The target is a putative gamma-glutamylcyclotransferase from Desulfobulbaceae, possibly one domain of it: MDLFTYGTLMSPDIMARVAGCRLASVPARLAGYRRTLVLDEVYPGIVEDEGCVVDGILYLGAPEEAISRLDAFEGEMYDRREVGVTMEGGETRTVMTYVFRPEYRSRLTDIPWDYQRFLASGKERFETGYSGFDKVV

The starting design is a 64-residue minibinder: QHLSEEQAERLIERFFLRLWKRLLRFEVEGEEPSAEEFREILESVAEEIERDYRALEEGRMTLQ

Predicted structure:
């Protein structure tokens, strides 16, 4: 199964930790969706919005076990559905992605989500190997 | 309905994966949740996994 990601799973380290394996990936774009921050979280959701485009990472050939783990990680606020994405060079492909469920819409803000901002903060902590639990002592 | 050992292990895995996503904010921002915040997160994740458990019991779900 090919999976388009647009949030925290765009990090190959986070993806490998969740999926339980390393997956080949390519850049891709999803037209007709808008990406915004989930209220009080560091991760985003997407909803249909004509005229918008989401840049992301397409992971290739995710095995069924990895998909089960990804479904668990994403949780109830998202549905996995088929979408059309465009890769570099203009090739299009029907793939899966996680779309925010309408019944949870109140949890989704209008604040645009920024991967580079997320990566800068998370990358520092992941690179040092620290957990916040070391500070509780 | 009785859960197999493998099904129980998968539900536990699902619980911790979902919990980790909810705790990412604190890891990224270098904060610690208050006791109340942590309890609320645990309860929310547990409710979600309980729904998974009920779906499994009713044959509406399988785990791999």
């Amino acid at each position: 199964m090919d999976l388009f990601t647009y949030g925290t799973l765009m990090s190959p380290d986070i993806m490998a930790r969740v999926a339980g394996c390393r997956l080949a990936s390519v850049p891709a774009r999803l037209a007709g969706y808008r990406r915004t921050l989930v209220l009080d979280e560091v991760y985003p959701g997407i909803v249909e919005d004509e005229g918008c485009v989401v840049d992301g990472i397409l992971y290739l050939g995710a095995p069924e076990e990895a998909i089960s783990r990804l479904d668990a990680f994403e949780g109830e606020m998202y549905d996995r559905r088929e979408v059309g994405v465009t890769m570099e060079g203009g090739e299009t492909r029907t793939v899966m992605t996680y779309v925010f469920r309408p019944e949870y819409r109140s949890r989704l803000t209008d604040i645009p989500w920024d991967y580079q901002r997320f990566l800068a903060s998370g990358k520092e902590r992941f690179e040092t190997g620290y957990s916040g639990f070391d500070k509780v002592v | 309905q009785h859960l197999s050992e493998e099904q129980a292990e998968r539900l536990i895995e699902r619980f911790f994966l979902r919990l980790w996503k909810r705790l990412l904010r604190f890891e990224v921002e270098g904060e610690e949740p208050s006791a109340e915040e942590f309890r609320e997160i645990l309860e929310s994740v547990a409710e979600e996994i309980e729904r998974d458990y009920r779906a499994l019991e009713e044959g509406r779900m399988t785990l791999q």

The target site combines nonpolar residues, including Val18, Val42 and Phe73, with charged ones such as Glu41, Arg69, Glu74 and Glu76. The binder's first helix supplies most of the contacts, while its second passes target Glu76. All structures and binding effects here, however plausible, are computed rather than measured.

Each variant is made from and compared with the template, the best design so far. Mutated residues always belong to the binder, and their contact partners to the target.

## Variant 1

Problem: Leu24, in the first helix, only grazes target Thr8, Val42 and Phe73. Does Leu24 to Met reduce predicted affinity?

Solution: No, it raises it, and this variant becomes the template. Met24 packs against all three residues, although binder Glu27 loses its backbone hydrogen bond to target Arg125. The longer, more flexible side chain probably fits this patch better.

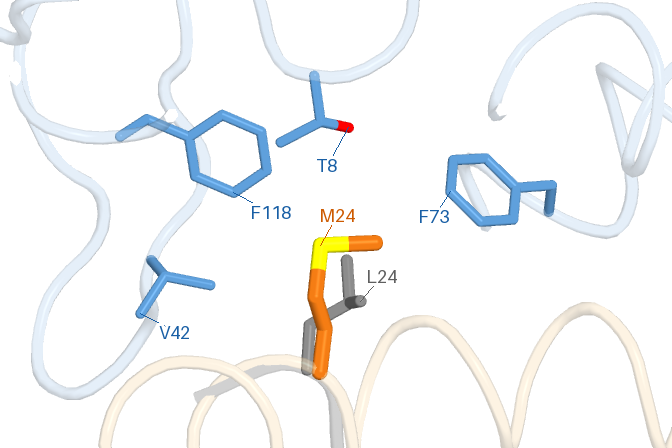
Leu24 to Met, with the old side chain gray, the new one orange, and target Thr8, Val42, Phe73 and Phe118 blue. The close-ups each come from a single predicted structure, whose polar contacts are dashed; a bond that most other predictions lack is treated as absent in the text.

## Variant 2

Problem: First-helix Arg18 rests on target Gly75, and terminal Gln64 brushes target Glu64. Is predicted binding diminished with Arg18 to Gln and Gln64 to Pro?

Solution: Yes, diminished. Gln18 hydrogen-bonds to the backbone of Ala72, and Pro64 packs against Glu64 and Ser68. Losing arginine's reach and charge near an acidic stretch may outweigh these contacts, but neither mutation is tested alone.

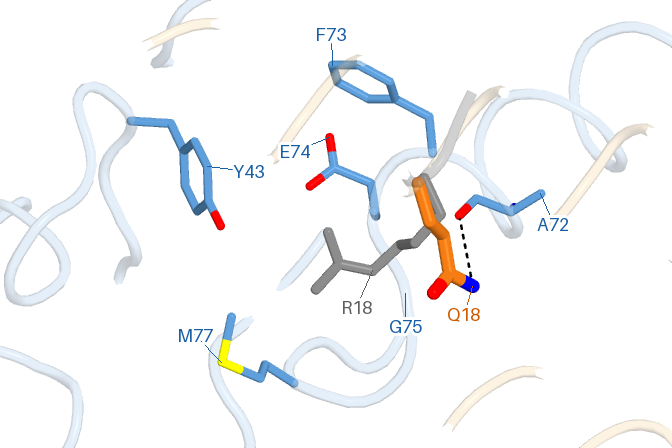
Arg18 to Gln beside target Ala72, Glu74 and Gly75.

## Variant 3

Problem: In the first helix, Trp20 lies against target Val18 and Phe73, while Arg25 touches Val42 and hydrogen-bonds to the backbone of Asp40. Is Trp20 to Tyr with Arg25 to Met a gain, a loss or neutral for predicted binding?

Solution: A loss. Tyr20 keeps both partners and adds packing and a hydrogen bond with Arg17. Met25 touches Glu41 and Val42, but its side chain cannot donate the bond to Asp40, one possible cause.

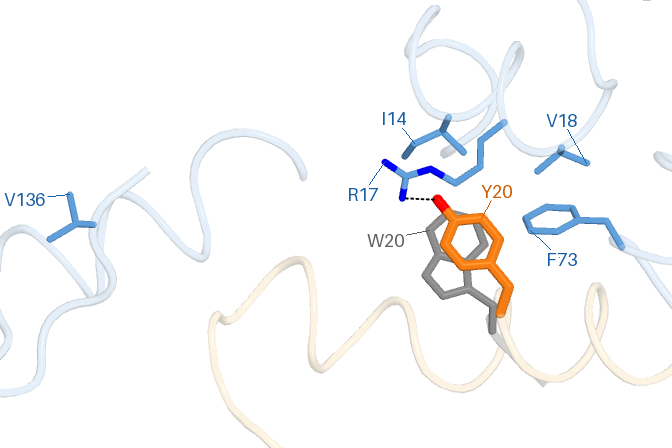
Trp20 to Tyr near target Arg17, Val18 and Phe73.

## Variant 4

Problem: Trp20 contacts target Val18 and Phe73. Its neighbor Lys21 lies along Tyr43 and Phe73 and forms a salt bridge with Glu74. How do Trp20 to Phe and Lys21 to Asn look for binding?

Solution: Very poor; predicted binding deteriorates sharply. Both new residues keep the old packing partners, and Asn21 and binder Arg18 gain hydrogen bonds to the backbone of Phe73. Short, neutral asparagine loses the salt bridge, however, which is the likeliest cost.

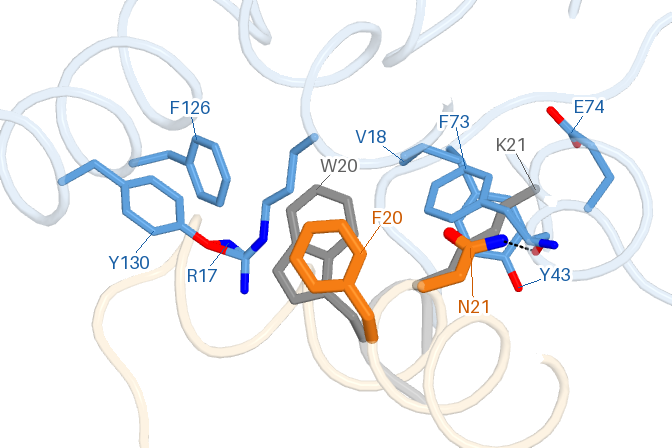
Trp20 to Phe and Lys21 to Asn, with target Val18, Tyr43, Phe73 and Glu74.

## Variant 5

Problem: First-helix Arg14 touches target Ala72 and hydrogen-bonds to the backbone of Ser68. Second-helix Arg51 forms a salt bridge with Glu76. Do Arg14 to Met and Arg51 to Ile reduce predicted affinity?

Solution: Yes, greatly, and the binder can no longer be placed reliably on the target. Nonpolar side chains can make neither polar interaction, so both mutations may contribute.

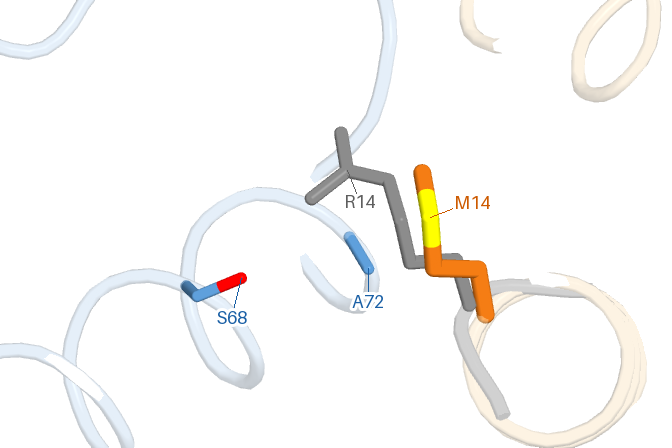
Arg14 to Met beside target Ser68 and Ala72.

## Variant 6

Problem: Met24 sits against target Thr8, Val42 and Phe73, and Arg51 pairs with Glu76. Is predicted binding diminished with Met24 to Lys and Arg51 to Tyr?

Solution: Yes, severely, and no dependable bound structure emerges. Placing a charge in a largely nonpolar patch is probably costly, as is removing a salt bridge, but the effects cannot be separated.

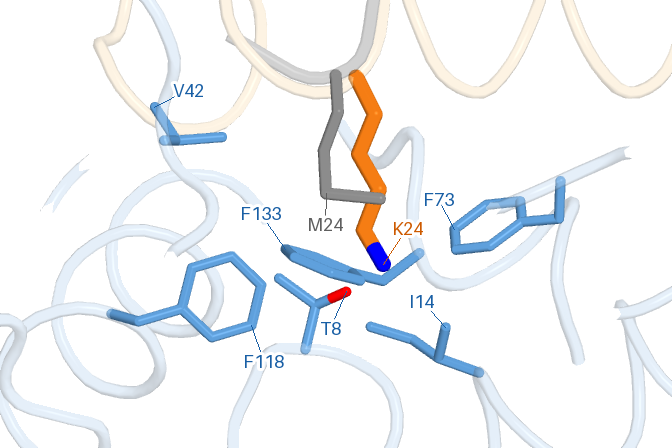
Met24 to Lys, laid onto the template's pose, near target Thr8, Ile14, Val42 and Phe73.

## Variant 7

Problem: Arg25 engages target Val42 and the backbone of Asp40. Further along the helix, Val28 touches Val42 and Ser121, and its backbone hydrogen-bonds to Arg125. Which label fits Arg25 to Asn with Val28 to Ala: gain, loss or neutral?

Solution: A large predicted loss, with the binder's position left uncertain. Both side chains shrink, so this end of the helix may no longer reach its partners.

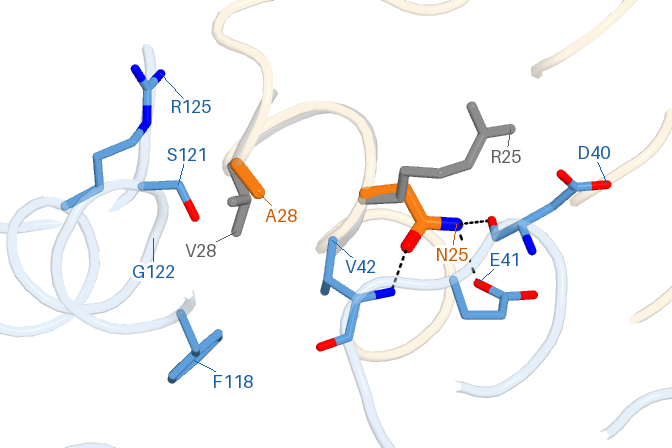
Arg25 to Asn and Val28 to Ala, with target Asp40, Val42, Ser121 and Arg125.

## Variant 8

Problem: Trp20 contacts target Val18 and Phe73, while Glu31, in a binder loop, has no lasting partner. How do Trp20 to Phe and Glu31 to Arg look for binding?

Solution: Promising: predicted binding improves, and both mutations enter the template. Phe20 keeps the same partners, Arg31 finds no steady one, and binder Val28 gains contact with target Phe118. The smaller ring may let the helix settle better, though the contacts do not reveal which mutation helps.

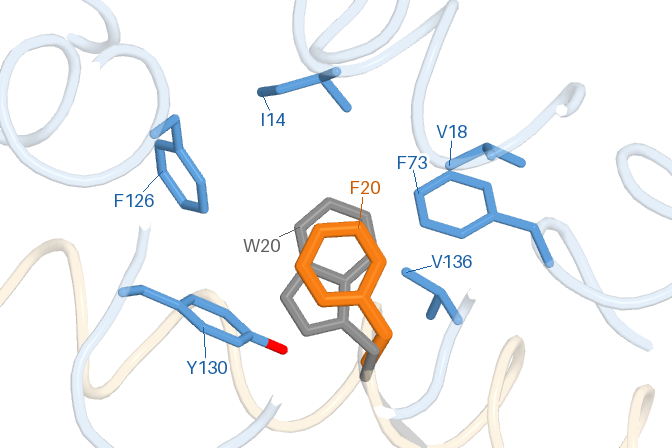
Trp20 to Phe near target Ile14, Val18 and Phe73.

## Variant 9

Problem: Lys21 lies along target Tyr43 and Phe73 and holds Glu74 through a salt bridge and a hydrogen bond to its backbone. Does Lys21 to Tyr reduce predicted affinity?

Solution: Yes, drastically, leaving no trustworthy model of the complex. This single mutation shows that position 21 matters. A bulky, neutral ring presumably cannot replace a slender chain that delivers positive charge to Glu74.

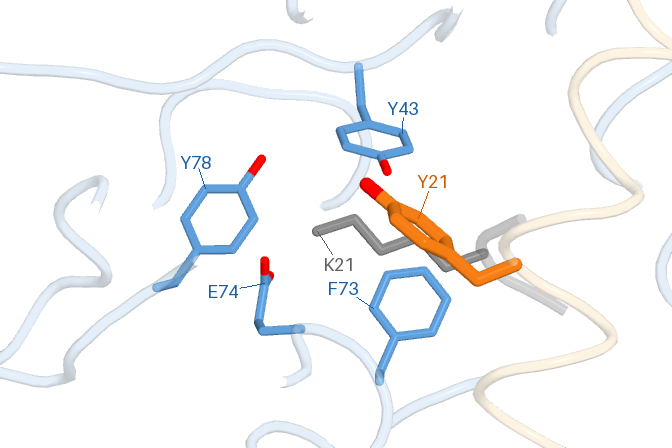
Lys21 to Tyr among target Tyr43, Phe73, Glu74 and Tyr78.

## Variant 10

Problem: Arg18 rests on target Gly75, and Phe20 on Val18 and Phe73. Is predicted binding diminished with Arg18 to Tyr and Phe20 to Trp?

Solution: Yes, greatly, and how the binder would dock is unclear. Earlier templates accommodate Trp20, so suspicion falls mainly on Tyr18, whose rigid ring may fit poorly against the target's backbone.

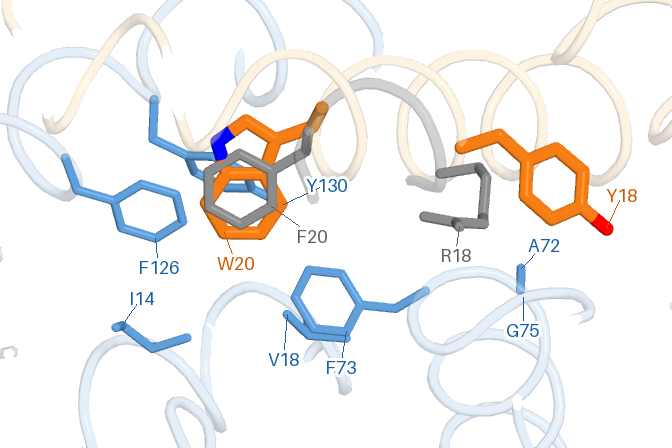
Arg18 to Tyr and Phe20 to Trp, with target Val18, Phe73 and Gly75.

## Variant 11

Problem: Phe20 contacts target Val18 and Phe73, and first-helix Arg22 forms a salt bridge with Glu41. Is Phe20 to Val with Arg22 to Lys a gain, a loss or neutral for predicted binding?

Solution: A loss. Val20 touches Phe133 and Val136 instead, while Lys22 keeps the bridge but sits near the target's like-charged Arg107. Binder Glu13 and Leu17 lose packing with target Arg69 and Val18 respectively, and binder Glu27 meets target Ser131. Without the ring, the helix may sit differently.

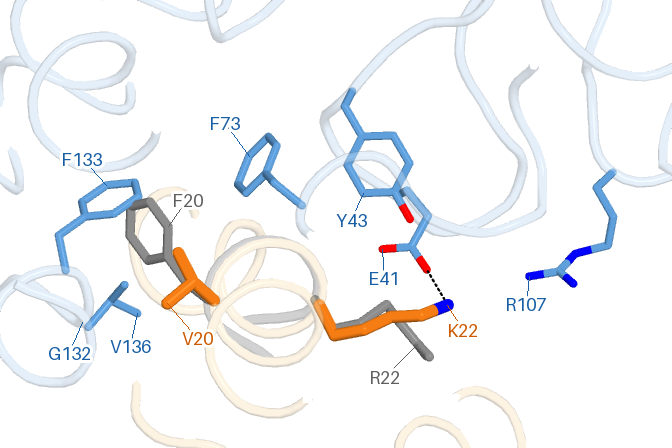
Phe20 to Val and Arg22 to Lys, with target Glu41, Arg107, Phe133 and Val136.

## Variant 12

Problem: First-helix Phe16 has no persistent target contact, and Gln64 only skims target Glu64 and Ser68. How do Phe16 to Glu and Gln64 to Pro look for binding?

Solution: Promising: predicted binding improves, and the template takes both. Glu16 also lacks a steady partner, Pro64 settles against Glu64 and Ser68, and binder Arg14 gains a hydrogen bond to the backbone of Ser68. Proline may steady the binder's end, but Glu16 could contribute indirectly.

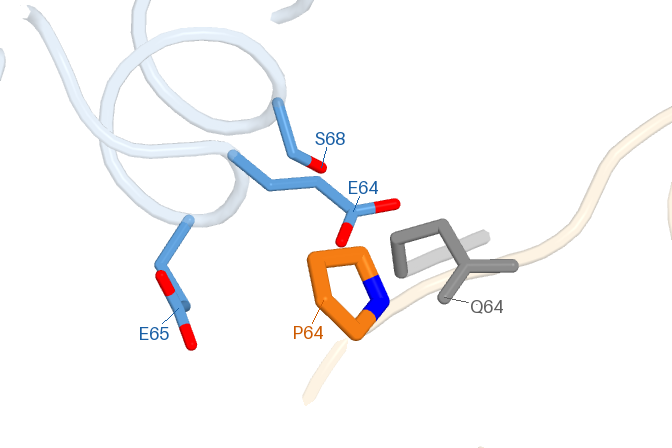
Gln64 to Pro beside target Glu64, Glu65 and Ser68.

## Variant 13

Problem: Arg14 touches target Ala72 and hydrogen-bonds to the backbone of Ser68. Does Arg14 to Leu reduce predicted affinity?

Solution: Yes, by a wide margin. Leu14 still touches Ala72 but cannot make the hydrogen bond. Binder Glu48 and Arg51 also lose contacts with target Glu76, although binder Lys21 gains a bond to the backbone of Glu74. Arginine's polar tip probably helps position both helices.

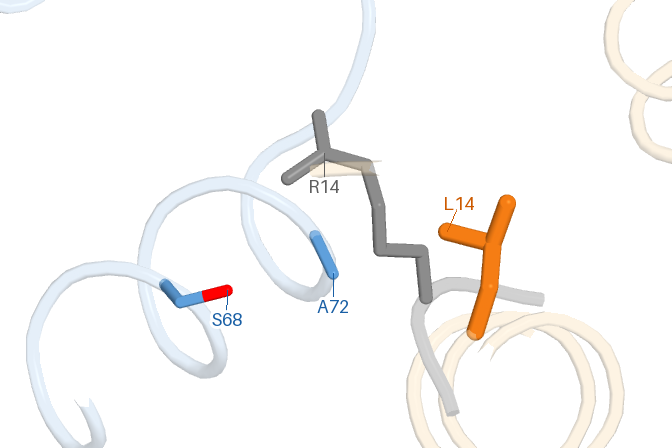
Arg14 to Leu beside target Ser68 and Ala72.

## Variant 14

Problem: Phe20 contacts target Arg17, Val18 and Phe73, while Lys21 touches Tyr43 and Phe73 and pairs with Glu74. Is predicted binding diminished with Phe20 to Tyr and Lys21 to Glu?

Solution: Yes, severely, with no reliable placement of the binder. Charge reversal probably turns attraction to Glu74 into repulsion, and tyrosine's hydroxyl may add a cost.

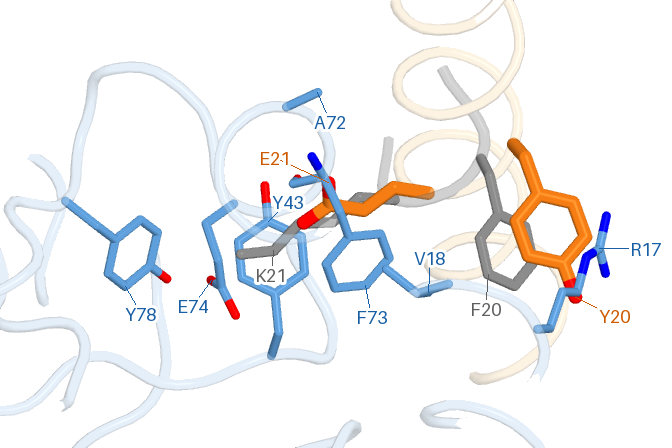
Phe20 to Tyr and Lys21 to Glu, laid onto the template's pose, near target Val18, Phe73 and Glu74.

## Variant 15

Problem: Lys21 engages target Tyr43, Phe73 and Glu74, whereas second-helix Arg39 has no regular partner. Which label fits Lys21 to Arg with Arg39 to Glu: gain, loss or neutral?

Solution: A large predicted loss. Arg21 keeps the packing and salt bridge and adds a hydrogen bond to Tyr78, while binder Arg18 bonds to the backbone of Ala72. Yet binder Arg14, Glu27 and Glu48 all lose hydrogen bonds to the target. The bulkier arginine may displace the binder, though an effect of Glu39 cannot be excluded.

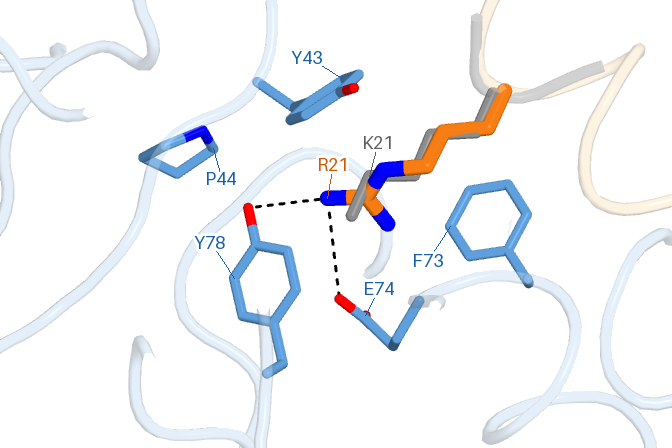
Lys21 to Arg among target Tyr43, Phe73, Glu74 and Tyr78.

## Variant 16

Problem: Met24 now sits against target Thr8, Ile14 and Phe73, and Pro64 against Glu64 and Ser68. How do Met24 to Leu and Pro64 to Gln look for binding?

Solution: Poor; predicted binding deteriorates. Leu24 keeps only Thr8, and Gln64 hardly reaches its partners. Binder Arg14 loses its bond to Ser68 and binder Arg51 its packing with Glu76, while binder Lys21 gains a bond to the backbone of Glu74. Looser packing is the likely cause, consistent with variant 1.

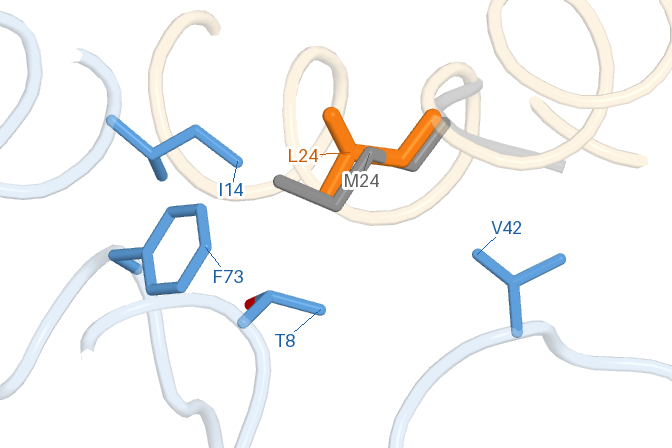
Met24 to Leu near target Thr8, Ile14, Val42 and Phe73.

## Variant 17

Problem: Second-helix Glu48 lies against target Glu76, despite their like charges, and hydrogen-bonds to its backbone. Does Glu48 to Phe reduce predicted affinity?

Solution: Yes, it reduces it. Phe48 packs against Ala72, Gly75 and Glu76. Binder Arg18 gains contact with Ala72 and a salt bridge to Glu76, but binder Leu17 loses Ala72 and binder Arg22 nears target Arg107. The lost hydrogen bond and these shifts may outweigh any relief from repulsion.

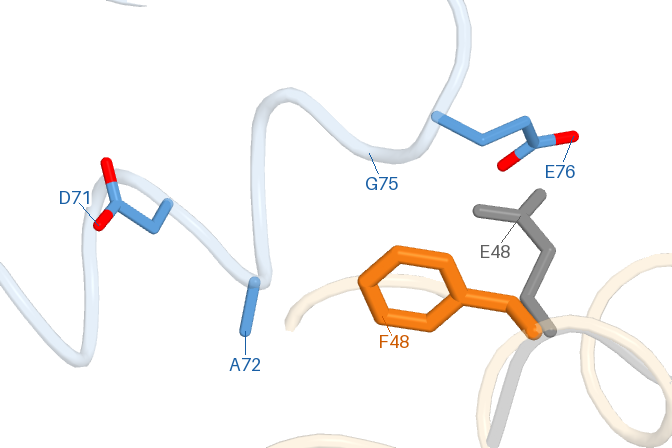
Glu48 to Phe beside target Ala72, Gly75 and Glu76.

## What the target wants

The best design is variant 12: QHLSEEQAERLIERFELRLFKRLMRFEVEGREPSAEEFREILESVAEEIERDYRALEEGRMTLP

It carries Phe16 to Glu, Trp20 to Phe, Leu24 to Met, Glu31 to Arg and Gln64 to Pro. Its interface is modelled with confidence, and its predicted binding is far better than the starting design's.

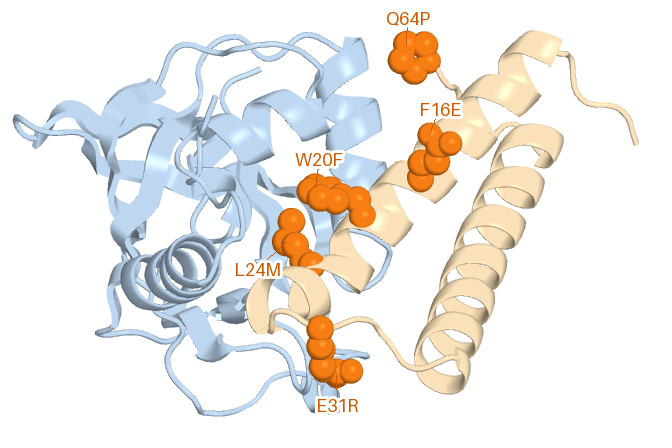
The final complex, with the target pale blue, the binder pale orange, and side chains that differ from the start as orange spheres.

The predictions favor a nonpolar face on the binder's first helix: Leu17 and an aromatic residue at 20, apparently best as Phe, against target Val18 and Phe73, then flexible Met24 against Thr8 and Phe73, and Val28 against Val42.

Around that face, they favor well-placed polar groups. Single mutations support binder Lys21 pairing with target Glu74, and binder Arg14 and Glu48 bonding to the target's backbone. Support for the binder's long, positive Arg18, Arg22, Arg25 and Arg51, like that for Phe20, Val28 and Pro64, comes from paired mutations and is less certain.

The predictions disfavor nonpolar replacements for the backbone-bonding residues, and every variant that replaces Lys21, even with arginine. They also caution against a charge at binder position 24, a ring at 18, and small side chains at 20, 25 or 28.